# Nanobody variants against a PqqD family protein

## Sequences and site

Target, a PqqD family protein from Roseobacteraceae: MARLLRQNEWLDVRQLEGQIFLIDEEGGRIHHLNETASALWRLLDTPATRKEVVAEFRFLFPEEDPVRLKSAIKGLLRDLVETGILKKSERQPPD

Starting nanobody: QVQLQESGGGLVQPGGSLRLSCAASGTTISDNSMGWYRQAPGKERELVASITSGGLISYAESVEGRFTISRDNVKNTLYLQMNSLKPEDTAMYYCRDKSSNSWGQGTQVTVSS

Predicted starting complex, target first:
Amino acid sequence: MARLLRQNEWLDVRQLEGQIFLIDEEGGRIHHLNETASALWRLLDTPATRKEVVAEFRFLFPEEDPVRLKSAIKGLLRDLVETGILKKSERQPPD
Amino acid sequence: QVQLQESGGGLVQPGGSLRLSCAASGTTISDNSMGWYRQAPGKERELVASITSGGLISYAESVEGRFTISRDNVKNTLYLQMNSLKPEDTAMYYCRDKSSNSWGQGTQVTVSS
Repeated sequence: MARLLRQNEWLDVRQLEGQIFLIDEEGGRIHHLNETASALWRLLDTPATRKEVVAEFRFLFPEEDPVRLKSAIKGLLRDLVETGILKKSERQPPD
Repeated sequence: QVQLQESGGGLVQPGGSLRLSCAASGTTISDNSMGWYRQAPGKERELVASITSGGLISYAESVEGRFTISRDNVKNTLYLQMNSLKPEDTAMYYCRDKSSNSWGQGTQVTVSS
């Protein structure tokens, strides 16, 4: 059973020239997302599973080695969840 | 065994700059989440800056725009460039490997006129 990844709604979002900065006022921190992390953040405007995120990146970057891409995306998603930038939730039952 | 050794602290005037280094052994810092923390007298240790293996960088709001975390994977060394230093930046600064929960011994930064 795959869990959904979603943006942390409590972060304030700022963009400067395509780079995303996330402001965590409660924690007193500012996150600087590199290009790949910014793309992951934007993709998760709609919650998705890790498998779905990897599939979308493989579609967007077909020239990248799929094994290396999957590994990099999984690692970055783990970092984003551990820092509180992304949240995990149970998949909602279909309506 | 993971060993972290900080250097680069010292006494500096307000508005000055320092560059802290954290040399690591027993681990490859590019594989880990690494951070700089600080503790002023009478205060709790607080996160200053962090960098994950994937390159996600985070700063305490109080140092944003003034401090820059970086790493040199060839030298296996973590850096903190500290510009526009203020007296409230006075603290003991610690390097941490968050993956192994290892800490360095700390290096003192004192910002005073």

The target site combines a strand from Gly28 to Leu33, the adjoining Asn34, and a helical face bearing Gly75, Leu76, Asp79, Leu80 and Thr83, with Ala37 and Ile85 nearby. The starting nanobody engages it mainly through CDR2. Binder residues 52 to 56 lie toward the helix, while 57 to 59 run along the strand.

All structures and changes in binding here are computed, not measured. Numbering is sequential along each chain and follows no antibody scheme. Each variant is built from and compared with the parent, the best design up to that point.

## The CDR2 turn at the target helix

The first variant has threonine in place of Ser33, in CDR1, and serine in place of Gly54. Per the model, it boosts affinity. Gly54 offers only a backbone hydrogen bond to target Asn34, whereas Ser54 packs against target Leu76 and bonds to Asp79 through both backbone and hydroxyl. Binder residue 33 has no steady contact in either form, so serine is the likelier cause, although it is not tested alone. Both changes are carried forward.

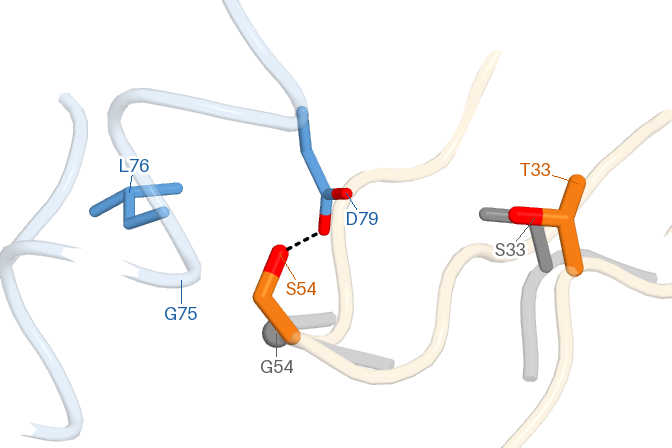
Serine replacing Gly54, made with threonine replacing Ser33, near target Gly75, Leu76 and Asp79, with old side chains gray, new ones orange and target residues blue. Only one of the repeated predictions is pictured each time, with dashes for its possible hydrogen bonds; only those that persist from model to model count as bonds in the text.

With asparagine in place of Ser54, predicted affinity goes down. The amide still bonds to target Asp79 and also reaches the backbone of Gly75, while the residue's backbone bond moves from Asp79 to Asn34. The contacts do not clearly explain the decline, though the larger group may fit less comfortably against the helix. Serine stays.

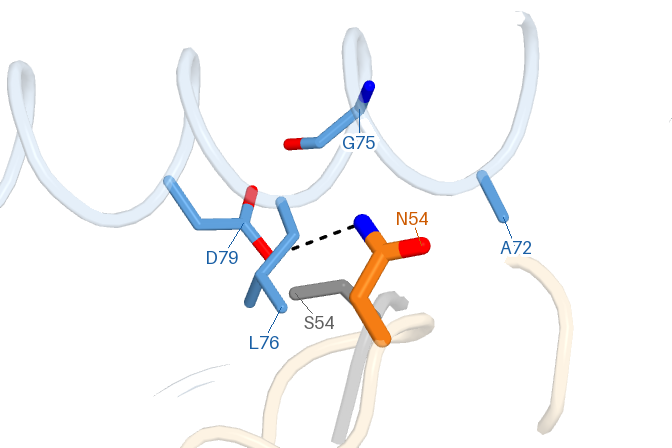
Asparagine replacing Ser54, near target Ala72, Gly75, Leu76 and Asp79.

## The paired strands and the neighboring turn

A variant with threonine in place of Ser58 is expected to associate more readily than the parent. Threonine preserves the hydrogen bond to target His31 and adds packing against Arg29 and His31. Its extra methyl group plausibly supplies that packing, and branched residues generally suit strands. This variant becomes the parent.

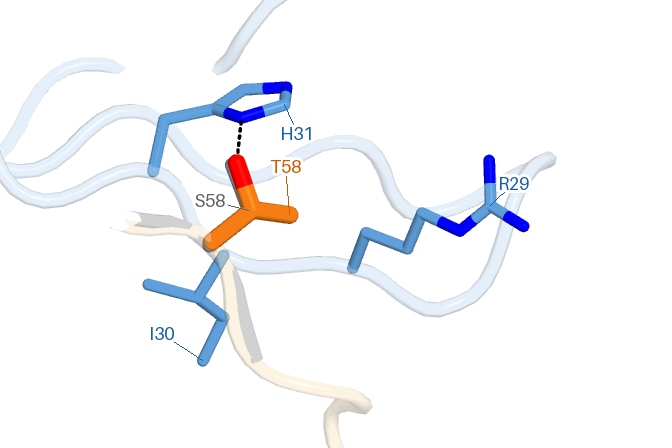
Threonine replacing Ser58, beside target Arg29, Ile30 and His31.

Modelling proline in place of Ser54, with serine in place of Thr58, suggests far poorer binding. Proline has neither a hydroxyl nor a backbone NH, and the bond from position 54 to target Asp79 disappears. Binder Thr52 also loses its bond to Asp79, Leu56 leaves target Asp79 and Thr83, and Ser58 gives up threonine's packing. Both changes probably contribute, and neither is kept.

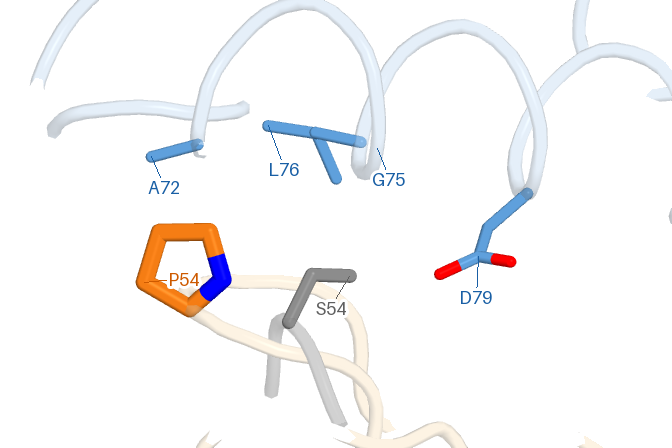
Proline replacing Ser54, near target Ala72, Gly75, Leu76 and Asp79.

Per the model, isoleucine in place of both Thr52 and Thr58 lowers affinity sharply. No reliable complex emerges, so the new contacts are unknown. The parent's threonines bond to target Asp79 and His31, respectively, and isoleucine retains their branching but cannot donate a side-chain hydrogen bond. Either loss could matter, and the parent stands.

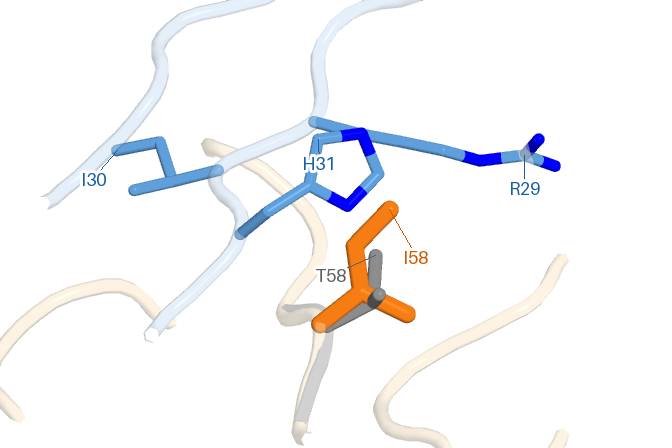
Isoleucine replacing Thr58, overlaid on the parent's pose beside target Arg29, Ile30 and His31.

With asparagine in place of Thr52 and histidine in place of Tyr59, predicted affinity falls steeply. Asn52 bonds to target Asp79 but no longer packs against it, and binder Leu56 loses that contact too. His59 keeps the backbone pairing with target Ile30, but its packing shifts from His32 to Ile30, and binder Glu64 loses its bond to His32. With both ends of the interface disturbed, neither change can be singled out, and both are dropped.

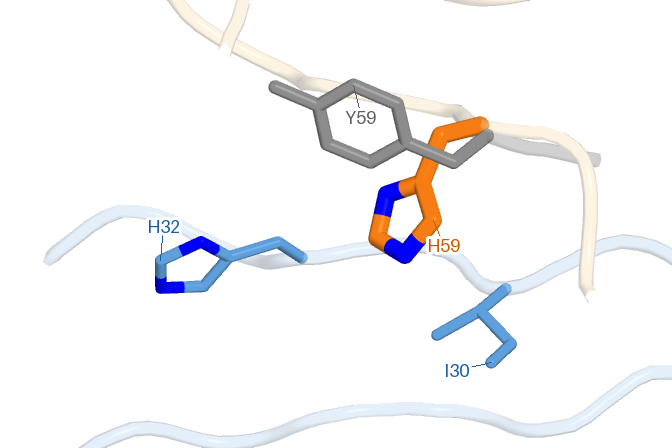
Histidine replacing Tyr59, beside target Ile30 and His32.

A variant with tyrosine in place of Leu56 and serine in place of Ile57 is expected to associate far less readily than the parent. Its position on the target cannot be assigned with confidence. Leu56 rests against target Asp79, Leu80, Thr83 and Ile85, where tyrosine may be too bulky. Ile57 pairs with target His32 through its backbone, an arrangement that serine might support less well. The parent is retained.

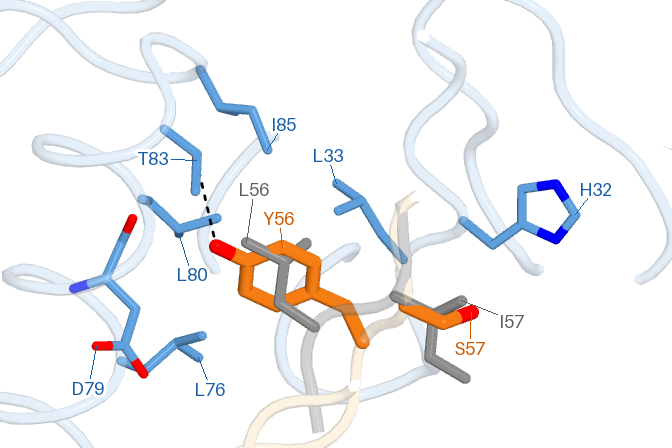
Tyrosine replacing Leu56 and serine replacing Ile57, near target His32, Leu33, Asp79, Leu80, Thr83 and Ile85.

Modelling glycine in place of Ser53, with isoleucine in place of Leu56, suggests better binding. Ile56 keeps the contact with target Leu80 but exchanges Asp79, Thr83 and Ile85 for Leu33 and Leu76, a more uniformly nonpolar setting. Ser53 only grazes target Arg78 and Asp79, and Gly53 only Asp79. The gain may come from hydrophobic fit, a more accommodating turn, or both. The pair enters the parent.

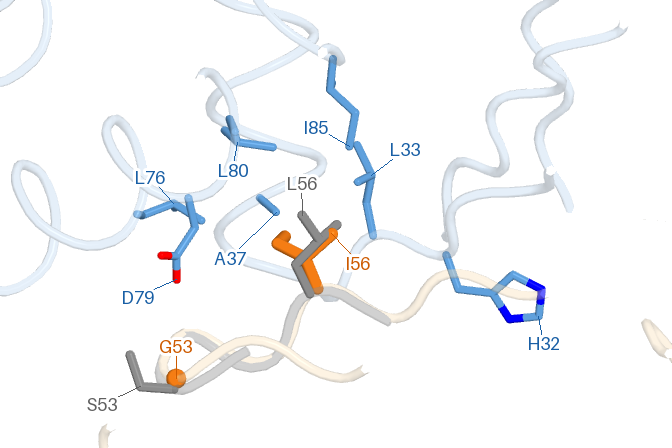
Isoleucine replacing Leu56, made with glycine replacing Ser53, near target Leu33, Ala37, Leu76, Asp79 and Leu80.

## Contacts around target His32, Asn34 and Asp79

Per the model, threonine in place of Ser54 with methionine in place of Tyr59 leaves affinity about the same. Thr54 preserves serine's bonds to target Asn34 and Asp79 and extends its packing from Leu76 to Gly75 and Asp79. Met59, like tyrosine, pairs with target Ile30 and packs on His32, which binder Ile57 now also touches. The essential chemistry seems conserved, and the parent is unchanged.

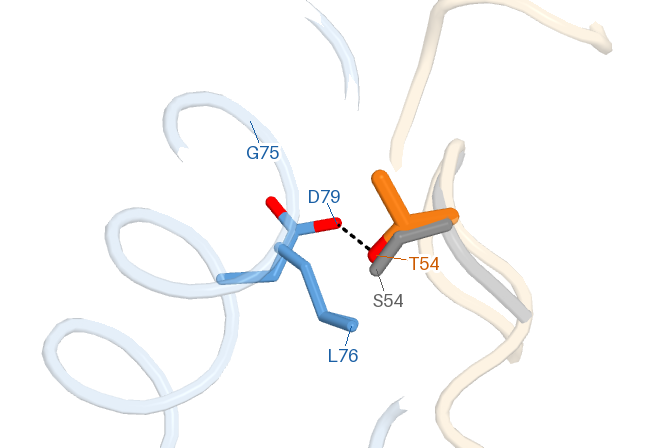
Threonine replacing Ser54, near target Gly75, Leu76 and Asp79.

With asparagine alone in place of Tyr59, predicted affinity stays level. Packing on target His32 is lost, but the backbone bond to Ile30 persists, and binder Ile56 gains contact with Asp79. The aromatic ring therefore appears dispensable, with the backbone doing the main work here. The change is not adopted.

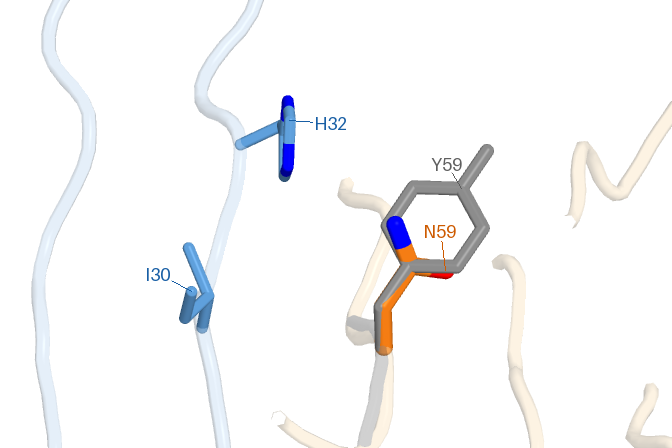
Asparagine replacing Tyr59, beside target Ile30 and His32.

A variant with asparagine in place of Ser54 and lysine in place of Tyr59 is expected to associate less readily than the parent. Asn54 retains serine's contacts, adding a bond to the target Gly75 backbone and packing on Gly75 and Asp79. Lys59 pairs with target Ile30 but leaves His32. The result echoes that of Asn54 alone and shows that added contacts need not help, although lysine may share responsibility. Neither change is kept.

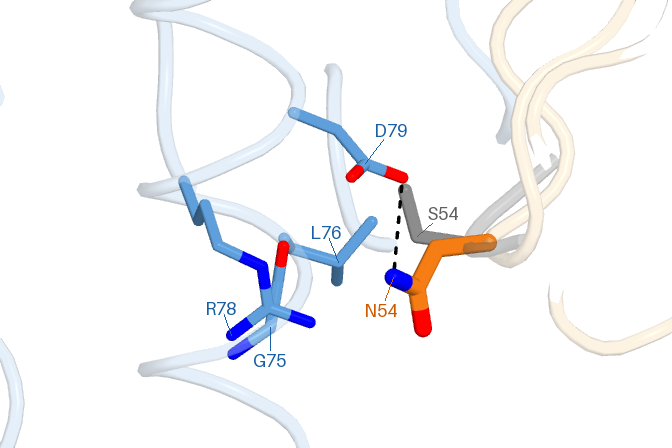
Asparagine replacing Ser54, near target Gly75, Leu76, Arg78 and Asp79.

Modelling arginine in place of Thr52, with serine in place of Ile56, suggests much poorer binding. The model finds no dependable arrangement for this complex. Arginine could in principle pair with target Asp79, but may be too long for threonine's place. Serine removes the hydrocarbon that meets target Leu33, Leu76 and Leu80. Either could undo the fit, and both are discarded.

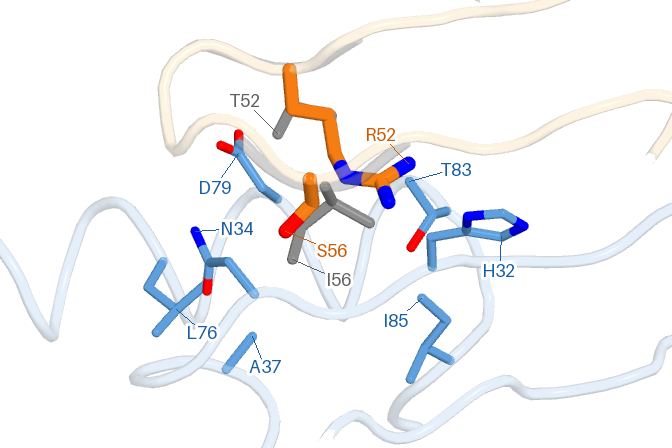
Serine replacing Ile56 and arginine replacing Thr52, overlaid on the parent's pose near target Asn34, Ala37, Leu76, Asp79 and Ile85.

Per the model, leucine in place of Ser54 with serine in place of Gly55 greatly lowers affinity. Leu54 keeps the backbone bonds to target Asn34 and Asp79 and packs on Gly75 and Leu76, but has no hydroxyl for Asp79. Residue 55 only skims target His32 and Asn34, before and after. A nonpolar group beside the carboxylate is the more evident liability, though an effect of Ser55 on the turn remains possible. The parent stands.

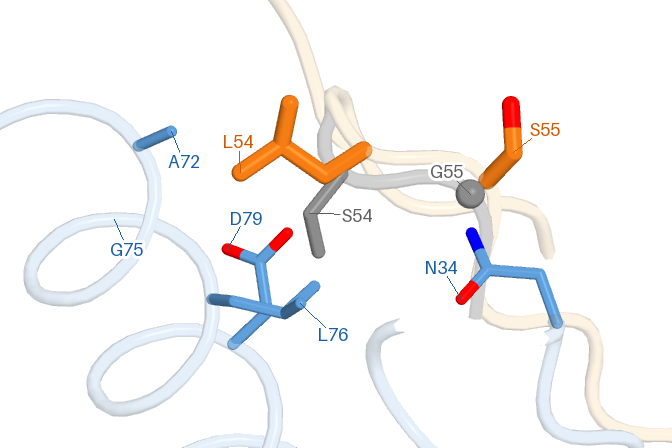
Leucine replacing Ser54 and serine replacing Gly55, near target Asn34, Gly75, Leu76 and Asp79.

With proline alone in place of Ser54, predicted affinity drops steeply. Pro54 keeps the backbone bond to target Asn34 and packs on Leu76 and Asp79, but hydrogen bonding to Asp79 vanishes from both this residue and binder Thr52. Ile56 shifts from target Leu33 to Ala37. Proline thus suffices for a large loss, probably by dismantling the polar network around Asp79, and is not retained.

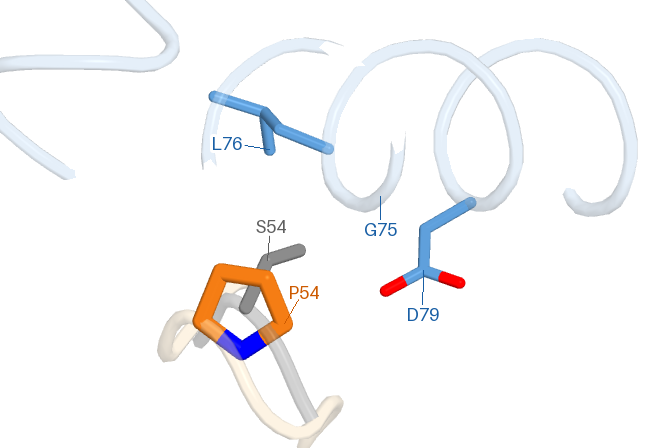
Proline replacing Ser54, near target Gly75, Leu76 and Asp79.

A variant with threonine in place of Gly55 is expected to associate less readily than the parent. Where glycine hardly meets the target, threonine pairs with the Asn34 backbone and packs on Asn34 and Leu76, while binder Ile56 gains contact with Asp79. However, Thr52 loses its bond to target Asp79, and Ser54 loses both its backbone bond to Asp79 and its packing on Leu76. The branched residue seems to displace more useful contacts, so glycine stays.

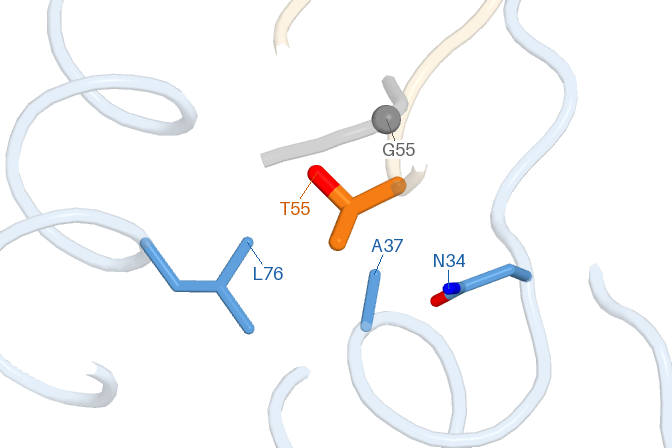
Threonine replacing Gly55, near target Asn34, Ala37 and Leu76.

Modelling leucine in place of Ser54, with valine in place of Tyr59, suggests far poorer binding. Leu54 packs on target Gly75 and Leu76 and bonds to Asn34, but forms no hydrogen bond with Asp79. Binder Ile56 moves from target Leu33 to Asp79, and Ile57 gains contact with His32. Because Val59 reproduces tyrosine's contacts with target Ile30 and His32, leucine is the likelier cause. Neither change is kept.

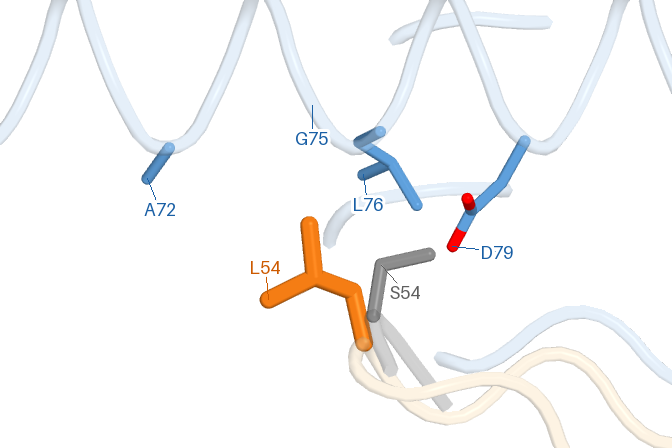
Leucine replacing Ser54, near target Ala72, Gly75, Leu76 and Asp79.

Per the model, asparagine in place of both Gly55 and Tyr59 does not appreciably alter affinity. Asn55, like glycine, only brushes target His32 and Asn34, while Asn59 again keeps the Ile30 pairing without packing on His32. Position 55 can apparently carry a side chain that leaves its neighbors undisturbed. The parent is retained.

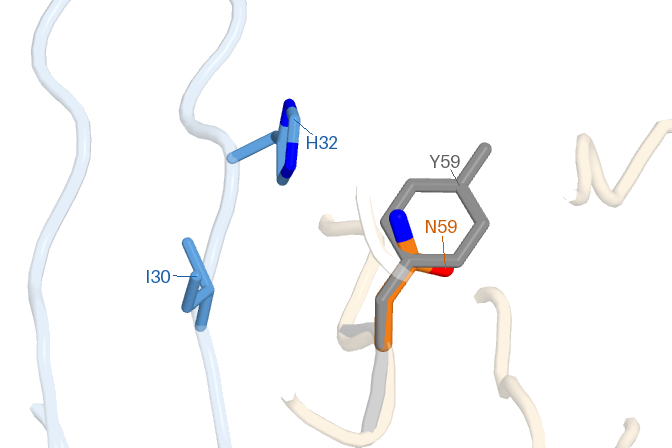
Asparagine replacing Tyr59, beside target Ile30 and His32.

## The resulting interface

The best design overall carries Thr33, Gly53, Ser54, Ile56 and Thr58. It is predicted to bind far better than the starting nanobody, through a confidently modelled interface.

Final sequence: QVQLQESGGGLVQPGGSLRLSCAASGTTISDNTMGWYRQAPGKERELVASITGSGIITYAESVEGRFTISRDNVKNTLYLQMNSLKPEDTAMYYCRDKSSNSWGQGTQVTVSS

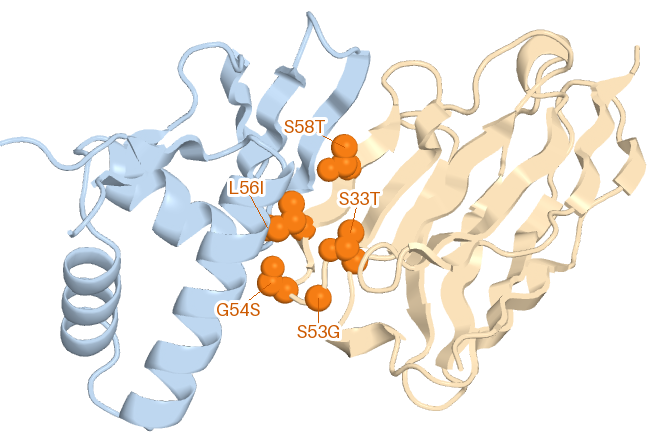
The final complex, with the target pale blue, the binder pale orange and side chains that differ from the start as orange spheres.

The predictions favor small hydroxyl-bearing side chains around target Asp79: threonine at binder position 52, and serine or probably threonine at 54. Beside them, an aliphatic residue at 56 covers target Leu33, Leu76 and Leu80, with isoleucine preferred when paired with Gly53. Along the strand, threonine at 58 both bonds to target His31 and packs on it and Arg29. The backbones of binder residues 57, 59 and 61 pair with target His32, Ile30 and Gly28, and the side chain at 59 has some latitude. Framework Leu47 and Glu64 complete the site, meeting target Arg29, Ile30 and His32.

The predictions disfavor proline, asparagine and probably leucine at 54, and threonine at 55. Replacing Thr52, or putting tyrosine or serine at 56, also looks unfavorable, though these changes occur only alongside others. Above all, the modelled results argue against adding contacts at the expense of the hydrogen bonds to target Asp79.